A binder at this site has to satisfy a cluster of lysine and arginine charges while also covering the aromatic and aliphatic side chains among them. The surface belongs to SWAP1, the SUPPRESSOR-OF-WHITE-APRICOT/SURP RNA-binding domain containing protein 1 of Arabidopsis thaliana, and the binder was an antibody Fv. All structures and outcomes here were computed predictions, not measurements.

Target: LPADVAMELNGVLGNLNGTKESIKSAKIWFMQRSPFAPALAEALRDRVFAMDDSDRQMHIVYLANDILFDSLQRRTNLHEFDNEALAFRPILGSMLGRIYHFPQNKEENQSRLEKILQFWASKEVFDQDTISSLEKEMKSGP

Starting Fv: VH: QVQLQESGPGLVKPSQTLSLTCTVSGYSFTDYYIHWVRQAPGQGLEWMGSINPSGGSTSYNQKFKDRLTISKDTSKNQVVLTMTNMDPVDTATYYCARDLYFGEYYFDYWGHGTLVTVSS VL: DIVMTQTPLSLPVTPGEPASISCRASQSVSSYLAWYQQKPGQAPRLLIYDASNRATGIPPRFSGSGYGTDFTLTINNIESEDAAYYFCQQYDDWPYTFGEGTKVEIK

This is the structural model for those sequences.
Amino acid sequence: LPADVAMELNGVLGNLNGTKESIKSAKIWFMQRSPFAPALAEALRDRVFAMDDSDRQMHIVYLANDILFDSLQRRTNLHEFDNEALAFRPILGSMLGRIYHFPQNKEENQSRLEKILQFWASKEVFDQDTISSLEKEMKSGP
Amino acid sequence: QVQLQESGPGLVKPSQTLSLTCTVSGYSFTDYYIHWVRQAPGQGLEWMGSINPSGGSTSYNQKFKDRLTISKDTSKNQVVLTMTNMDPVDTATYYCARDLYFGEYYFDYWGHGTLVTVSS
Amino acid sequence: DIVMTQTPLSLPVTPGEPASISCRASQSVSSYLAWYQQKPGQAPRLLIYDASNRATGIPPRFSGSGYGTDFTLTINNIESEDAAYYFCQQYDDWPYTFGEGTKVEIK
Repeated sequence: LPADVAMELNGVLGNLNGTKESIKSAKIWFMQRSPFAPALAEALRDRVFAMDDSDRQMHIVYLANDILFDSLQRRTNLHEFDNEALAFRPILGSMLGRIYHFPQNKEENQSRLEKILQFWASKEVFDQDTISSLEKEMKSGP
Repeated sequence: QVQLQESGPGLVKPSQTLSLTCTVSGYSFTDYYIHWVRQAPGQGLEWMGSINPSGGSTSYNQKFKDRLTISKDTSKNQVVLTMTNMDPVDTATYYCARDLYFGEYYFDYWGHGTLVTVSS
Repeated sequence: DIVMTQTPLSLPVTPGEPASISCRASQSVSSYLAWYQQKPGQAPRLLIYDASNRATGIPPRFSGSGYGTDFTLTINNIESEDAAYYFCQQYDDWPYTFGEGTKVEIK
């Protein structure tokens, strides 16, 4: 990940505050750097692991969700994952697992994460086999 | 089963502060943003602002930023709109509506609205 | 602010016939557009989201289309209970803005 992109990412994540505006601004920034999507997705997972505030961790999940929906709207082959879905697939299980087992707001966040997975299934962001795999990894822990 | 219900005074005098409450039921309060939207008689709908009831982060239409506060009471499943310095042009039906906290920006459920008249 | 312009503002219809409502944005909103139905004395009801997706429980006679600045709500096989106000809403940029509404009335 280029040093200038990594520095910009730190700024973008510093401005995440749980409002829809901040999440959409971060998503727009991310989508403009689509060639870096795998490395950026890994950086988002790593940031969730470094955080000790489950509200801020959830803001990154909302960002990931917003990215996945933007990319879904641009998907040219409905039967294949788009660039961003492919970038997030390998890191989502551990990212969600970190939050799923985090002690702050644990029961509320467990419910939210399970609902997010069902939402992704219902909108066909990922196929059902992928959703089942993500749920298994999430529940088994980081 | 999802219900949103607005409550508050139907009449407010000019310069007074309006307080409206949106009480929700049938779903987990912290899973959805709550928005306030108003509709003046014979006019279109106008988005006022929103709150993330999980962390309390708020977003306001710039038009109302100086007068509008949106707050929450999680223990009561309530969101409160407070708007200062009311004027007769603020006469409208006020709605609360929810949107899903992830990936969606549109309103799947609305309250029935409450009419607020601002008059001497 | 993004201005949403609906046409027509009033649309008399005959049951069984199709009807179309146009919504145009003052700048591109991509597919970030919803349609709502509001009957007198009732809360608005979500019909279409992301320009073309029907919300849960919405009959197939309602469909949406469009991208960018030009969007259409189509109601095929109008039923008498479809008499209502219909609004579009953009959610691409803040503040969210709505069309002025189209009153659909049975002839």

Numbering runs sequentially along each chain. In the starting model, heavy D99 paired with target K20, heavy D31 paired with target R112 and K115, and heavy Y101 and F102 lay against target Y62 and I116.

## Variant 1: two light-chain amides

With light S31N and D93N, the design was predicted to come out about level with the start, which remained the current lead. Light S31 had hydrogen-bonded to target Q73, whereas the asparagine only grazed it. Light 93 scarcely reached target K24 in either form.

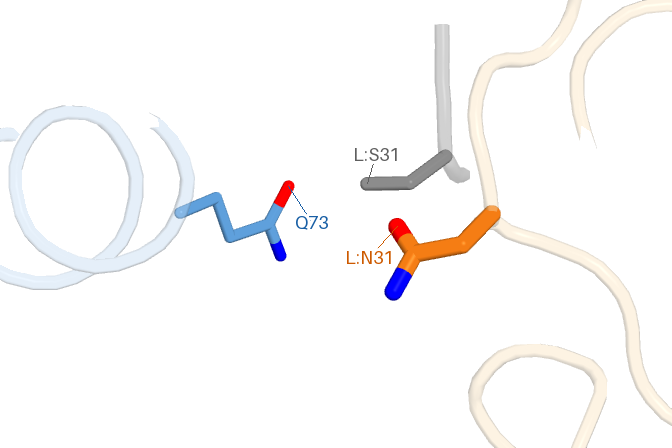
Light S31N beside target Q73, with the old side chain gray, the new one orange and the target blue. Throughout, dashed lines are the polar contacts of just the one model drawn; the text goes by what most predictions agree on, which may be fewer bonds.

## Variant 2: a longer acid

Owing to heavy D99E and light D93N, the modelled complex weakened. The glutamate kept the salt bridge to target K20 and added packing against it, so the contacts did not explain the loss. Perhaps the extra methylene fitted awkwardly at the base of CDR-H3.

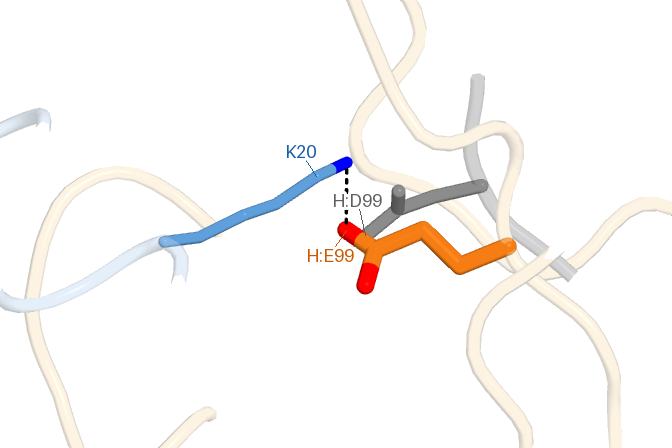
Heavy D99E beside target K20.

## Variant 3: a ring in CDR-H2

Heavy S57Y and E104Q with light D93N produced essentially unaltered predicted binding. The tyrosine traded a hydrogen bond to the target N17 backbone for packing against target N17 and H59. Heavy Q104 kept its backbone bond to target K20 but left target F119. Gains and losses may have cancelled, and nothing was kept.

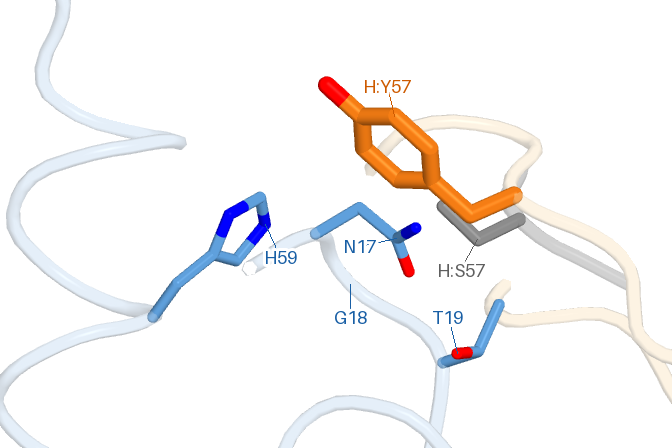
Heavy S57Y with target N17, G18, T19 and H59.

## Variant 4: proline at heavy 104

Under heavy E104P and light D93N, the computed interaction was slightly disfavoured. Proline preserved both the backbone bond to target K20 and the contact with target F119, so any cost may have come from restricting the loop's conformation.

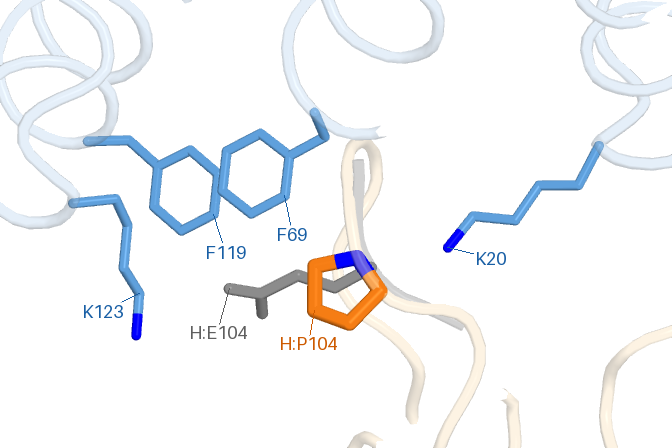
Heavy E104P with target K20, F69, F119 and K123.

## Variant 5: a side chain at heavy 103

Heavy G103S with light D93N was predicted to fall slightly behind the current lead. The glycine had only brushed target N65, while the serine rested on target F119. That added contact brought no net benefit, possibly because the loop preferred glycine's flexibility.

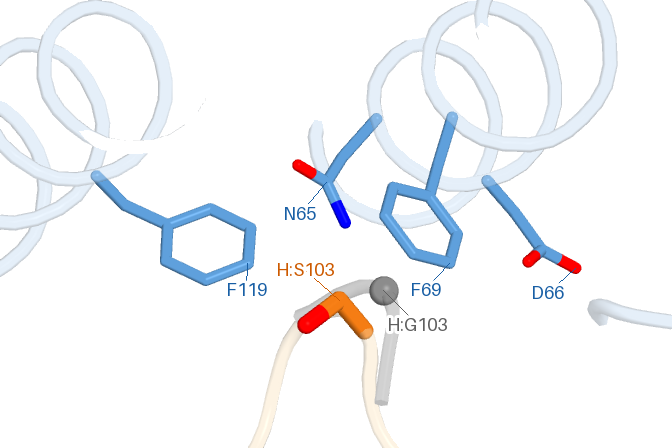
Heavy G103S with target N65, D66, F69 and F119.

## Variant 6: removing a hydroxyl

With heavy Y101F and light D93N, the modelled complex strengthened, and both edits entered the current lead. The ring lost its hydrogen bond to the target R112 backbone, stayed against target Y62, R112 and I116, and also reached target K115. Heavy E104 slipped off target F119.

Lysine and arginine have long hydrocarbon stems, which may suit a plain ring with no hydroxyl to desolvate. Light N93 remained marginal to the interface, making phenylalanine the likelier cause, although it was not tested alone.

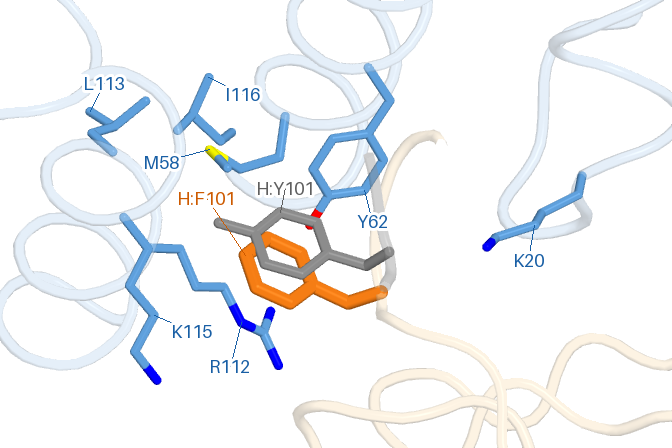
Heavy Y101F among target Y62, R112, K115 and I116.

## Variant 7: adjacent tyrosines

Heavy L100Y and F101Y produced weaker predicted binding. Heavy Y100 retained the backbone bond to target K20 and gained contact with target F119. Heavy Y101, however, hydrogen-bonded to target Y62 and left target K115 and I116, while heavy D31 lost its salt bridge to target R112. The pair seemed to seat the loop differently.

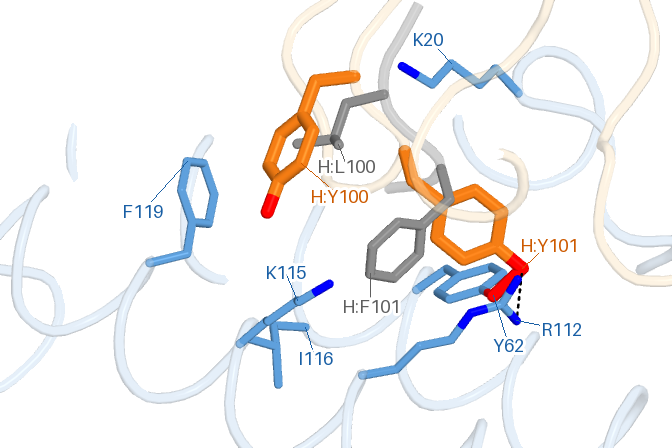
Heavy L100Y and F101Y with target K20, Y62, R112 and F119.

## Variant 8: tyrosine and proline in CDR-H3

Under heavy F101Y and Y106P, the computed interaction was strongly disfavoured. Heavy 106 made no lasting target contact before or after, yet heavy 101 lost all its packing, and a backbone bond to target K20 shifted from heavy E104 to G103. Since the starting design had accommodated Y101, the proline probably distorted the loop.

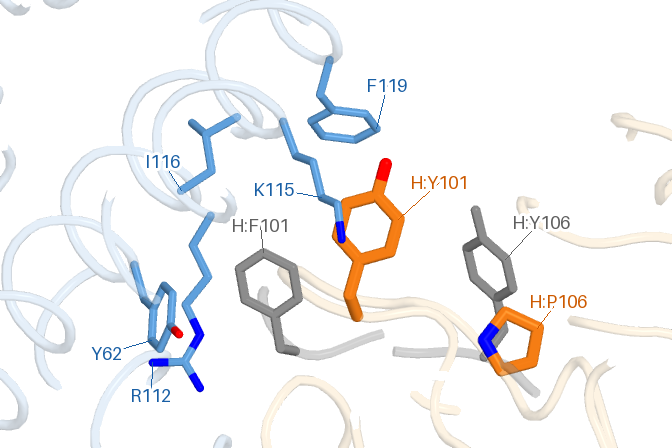
Heavy F101Y and Y106P with target Y62, R112, K115, I116 and F119.

## Variant 9: an acid and a tyrosine

Heavy S50D with F101Y was predicted to trail the current lead. Neither residue at heavy 50 engaged the target steadily. Heavy Y101 kept only target Y62, losing target R112, K115 and I116, and a new salt bridge from heavy E104 to target K123 apparently did not compensate.

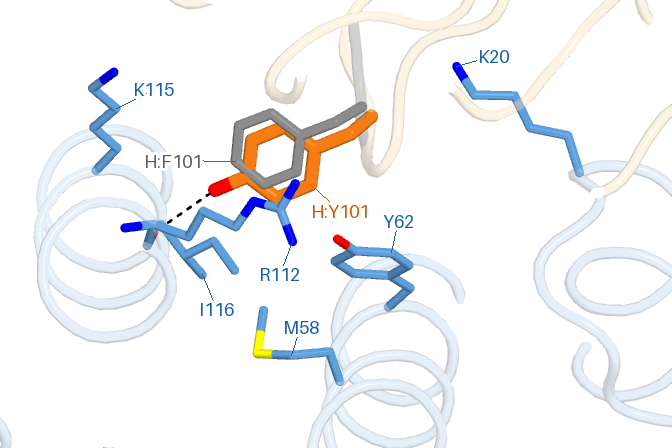
Heavy F101Y with target Y62, R112, K115 and I116.

## Variant 10: acids on both chains

Owing to heavy S57D and light D92E, the modelled complex strengthened, and both were carried forward. Heavy S57 had by now only rested on target G18; the aspartate added a hydrogen bond to that backbone and packing against target N17. Light E92 kept the same backbone bond and salt bridge to target K24. The contacts pointed to heavy D57, though the edits were not separated.

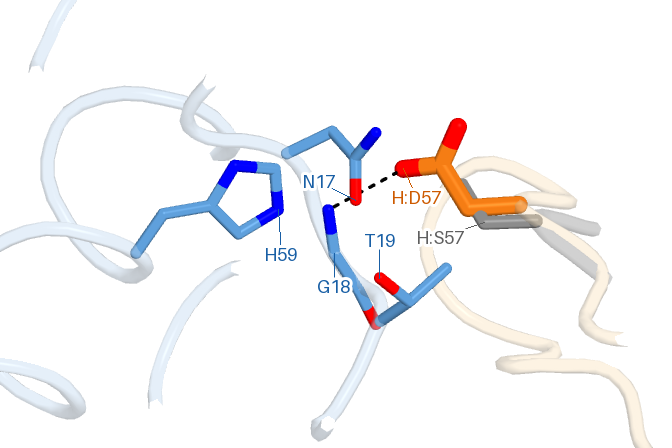
Heavy S57D with target N17, G18, T19 and H59.

## Variant 11: charge in place of a ring

What heavy F101D produced was weaker predicted binding. The aspartate formed a salt bridge with target R112 and a hydrogen bond with target Y62, but gave up the ring's packing, and heavy T30 lost its bond to target R112. This single edit suggested that nonpolar coverage mattered more here than charge pairing.

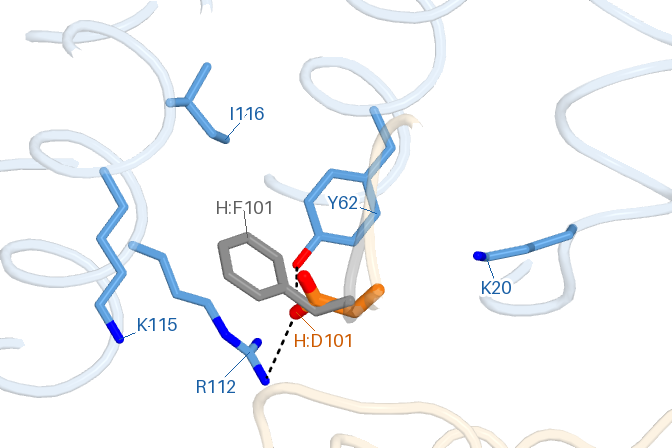
Heavy F101D among target Y62, R112, K115 and I116.

## Variant 12: an arginine and a smaller ring

Under heavy S54R and light W94F, the computed interaction was favoured, and this became the current lead. The serine had hydrogen-bonded to target D55 and R112. The arginine formed salt bridges with target D55 and E108 and a hydrogen bond with target N109, plausibly outweighing repulsion from nearby target R112.

Light F94 held target K20 and E21 but released target K24, against which heavy Y105 now packed. Light E92 lost its salt bridge to the same lysine. Either edit could have contributed to the gain.

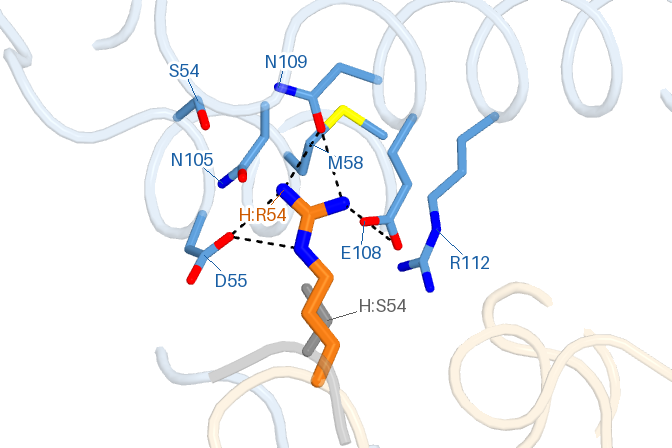
Heavy S54R with target D55, E108, N109 and R112.

## Variant 13: redistributing acids

Heavy S28D and D57Q with light N53D were predicted to finish about level with the current lead, and were not kept. Heavy 28 stayed clear of steady contact. Heavy Q57 exchanged the bond to target G18 for packing on target N17, while light D53 gained a salt bridge to target K123, perhaps too exposed to count for much.

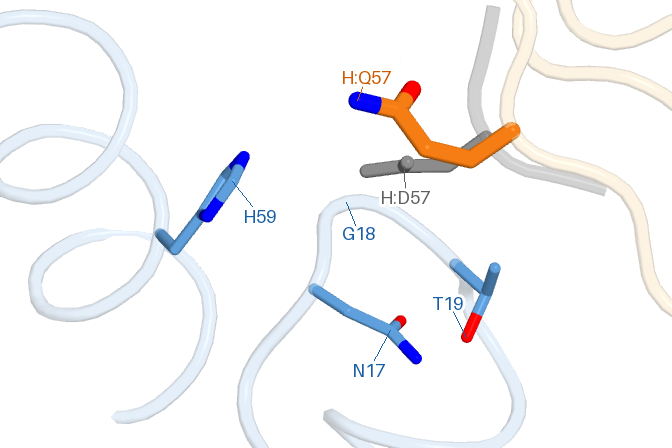
Heavy D57Q with target N17, G18, T19 and H59.

## Variant 14: an aliphatic side chain

With heavy D57I alone, the modelled complex held about as before, and the current lead stood. Isoleucine lost the hydrogen bond to target G18 but lay against target G18 and T19. Packing could apparently stand in for the polar contact.

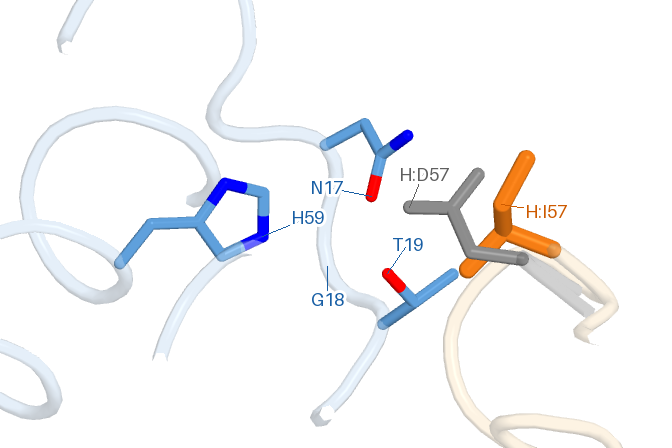
Heavy D57I with target N17, G18, T19 and H59.

## Variant 15: two glutamines and a shorter acid

Heavy D57Q and E104Q with light E92D left predicted binding essentially unaltered and were not adopted. Heavy Q57 again swapped a hydrogen bond for packing, heavy 104 still bound target K20 through its backbone, and light 92 only skimmed target K24 either way. Neither heavy-chain charge appeared essential.

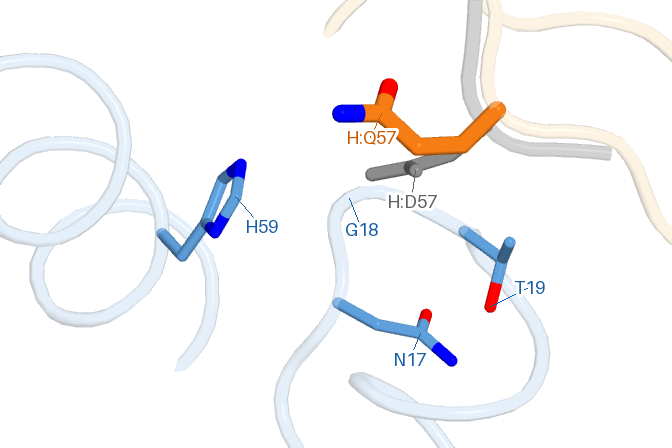
Heavy D57Q beside target N17, G18, T19 and H59.

## The resulting design

The best design overall was variant 12, predicted to be far better than the start. It carried heavy S54R, S57D and Y101F, and light D92E, D93N and W94F.

Final Fv: VH: QVQLQESGPGLVKPSQTLSLTCTVSGYSFTDYYIHWVRQAPGQGLEWMGSINPRGGDTSYNQKFKDRLTISKDTSKNQVVLTMTNMDPVDTATYYCARDLFFGEYYFDYWGHGTLVTVSS VL: DIVMTQTPLSLPVTPGEPASISCRASQSVSSYLAWYQQKPGQAPRLLIYDASNRATGIPPRFSGSGYGTDFTLTINNIESEDAAYYFCQQYENFPYTFGEGTKVEIK

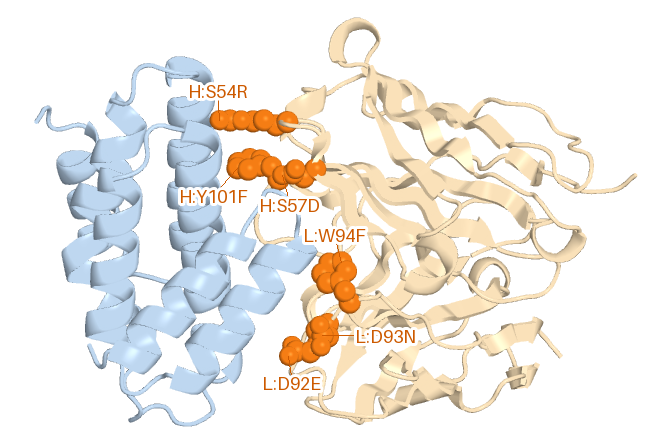
The whole final complex, with the target pale blue, the binder pale orange and the side chains changed from the start as orange spheres.

The predictions favoured an aromatic centre, with phenylalanines at heavy 101 and 102 covering target Y62, I116 and F119. Beside it, target K20 was held by the short acid heavy D99, the CDR-H3 backbone, and rings at heavy 33, heavy 105 and light 94. Charges in the best model matched their local partners: heavy D31 for target R112 and K115, and heavy R54 for target D55 and E108. Heavy 57 was permissive, accepting acid, amide or aliphatic side chains against target G18.

The models argued against replacing the heavy 101 ring with an acid. Less directly, since these edits came in pairs, they also disfavoured restoring its hydroxyl, lengthening heavy D99, enlarging heavy L100 or G103, and placing proline in CDR-H3, above all at heavy 106.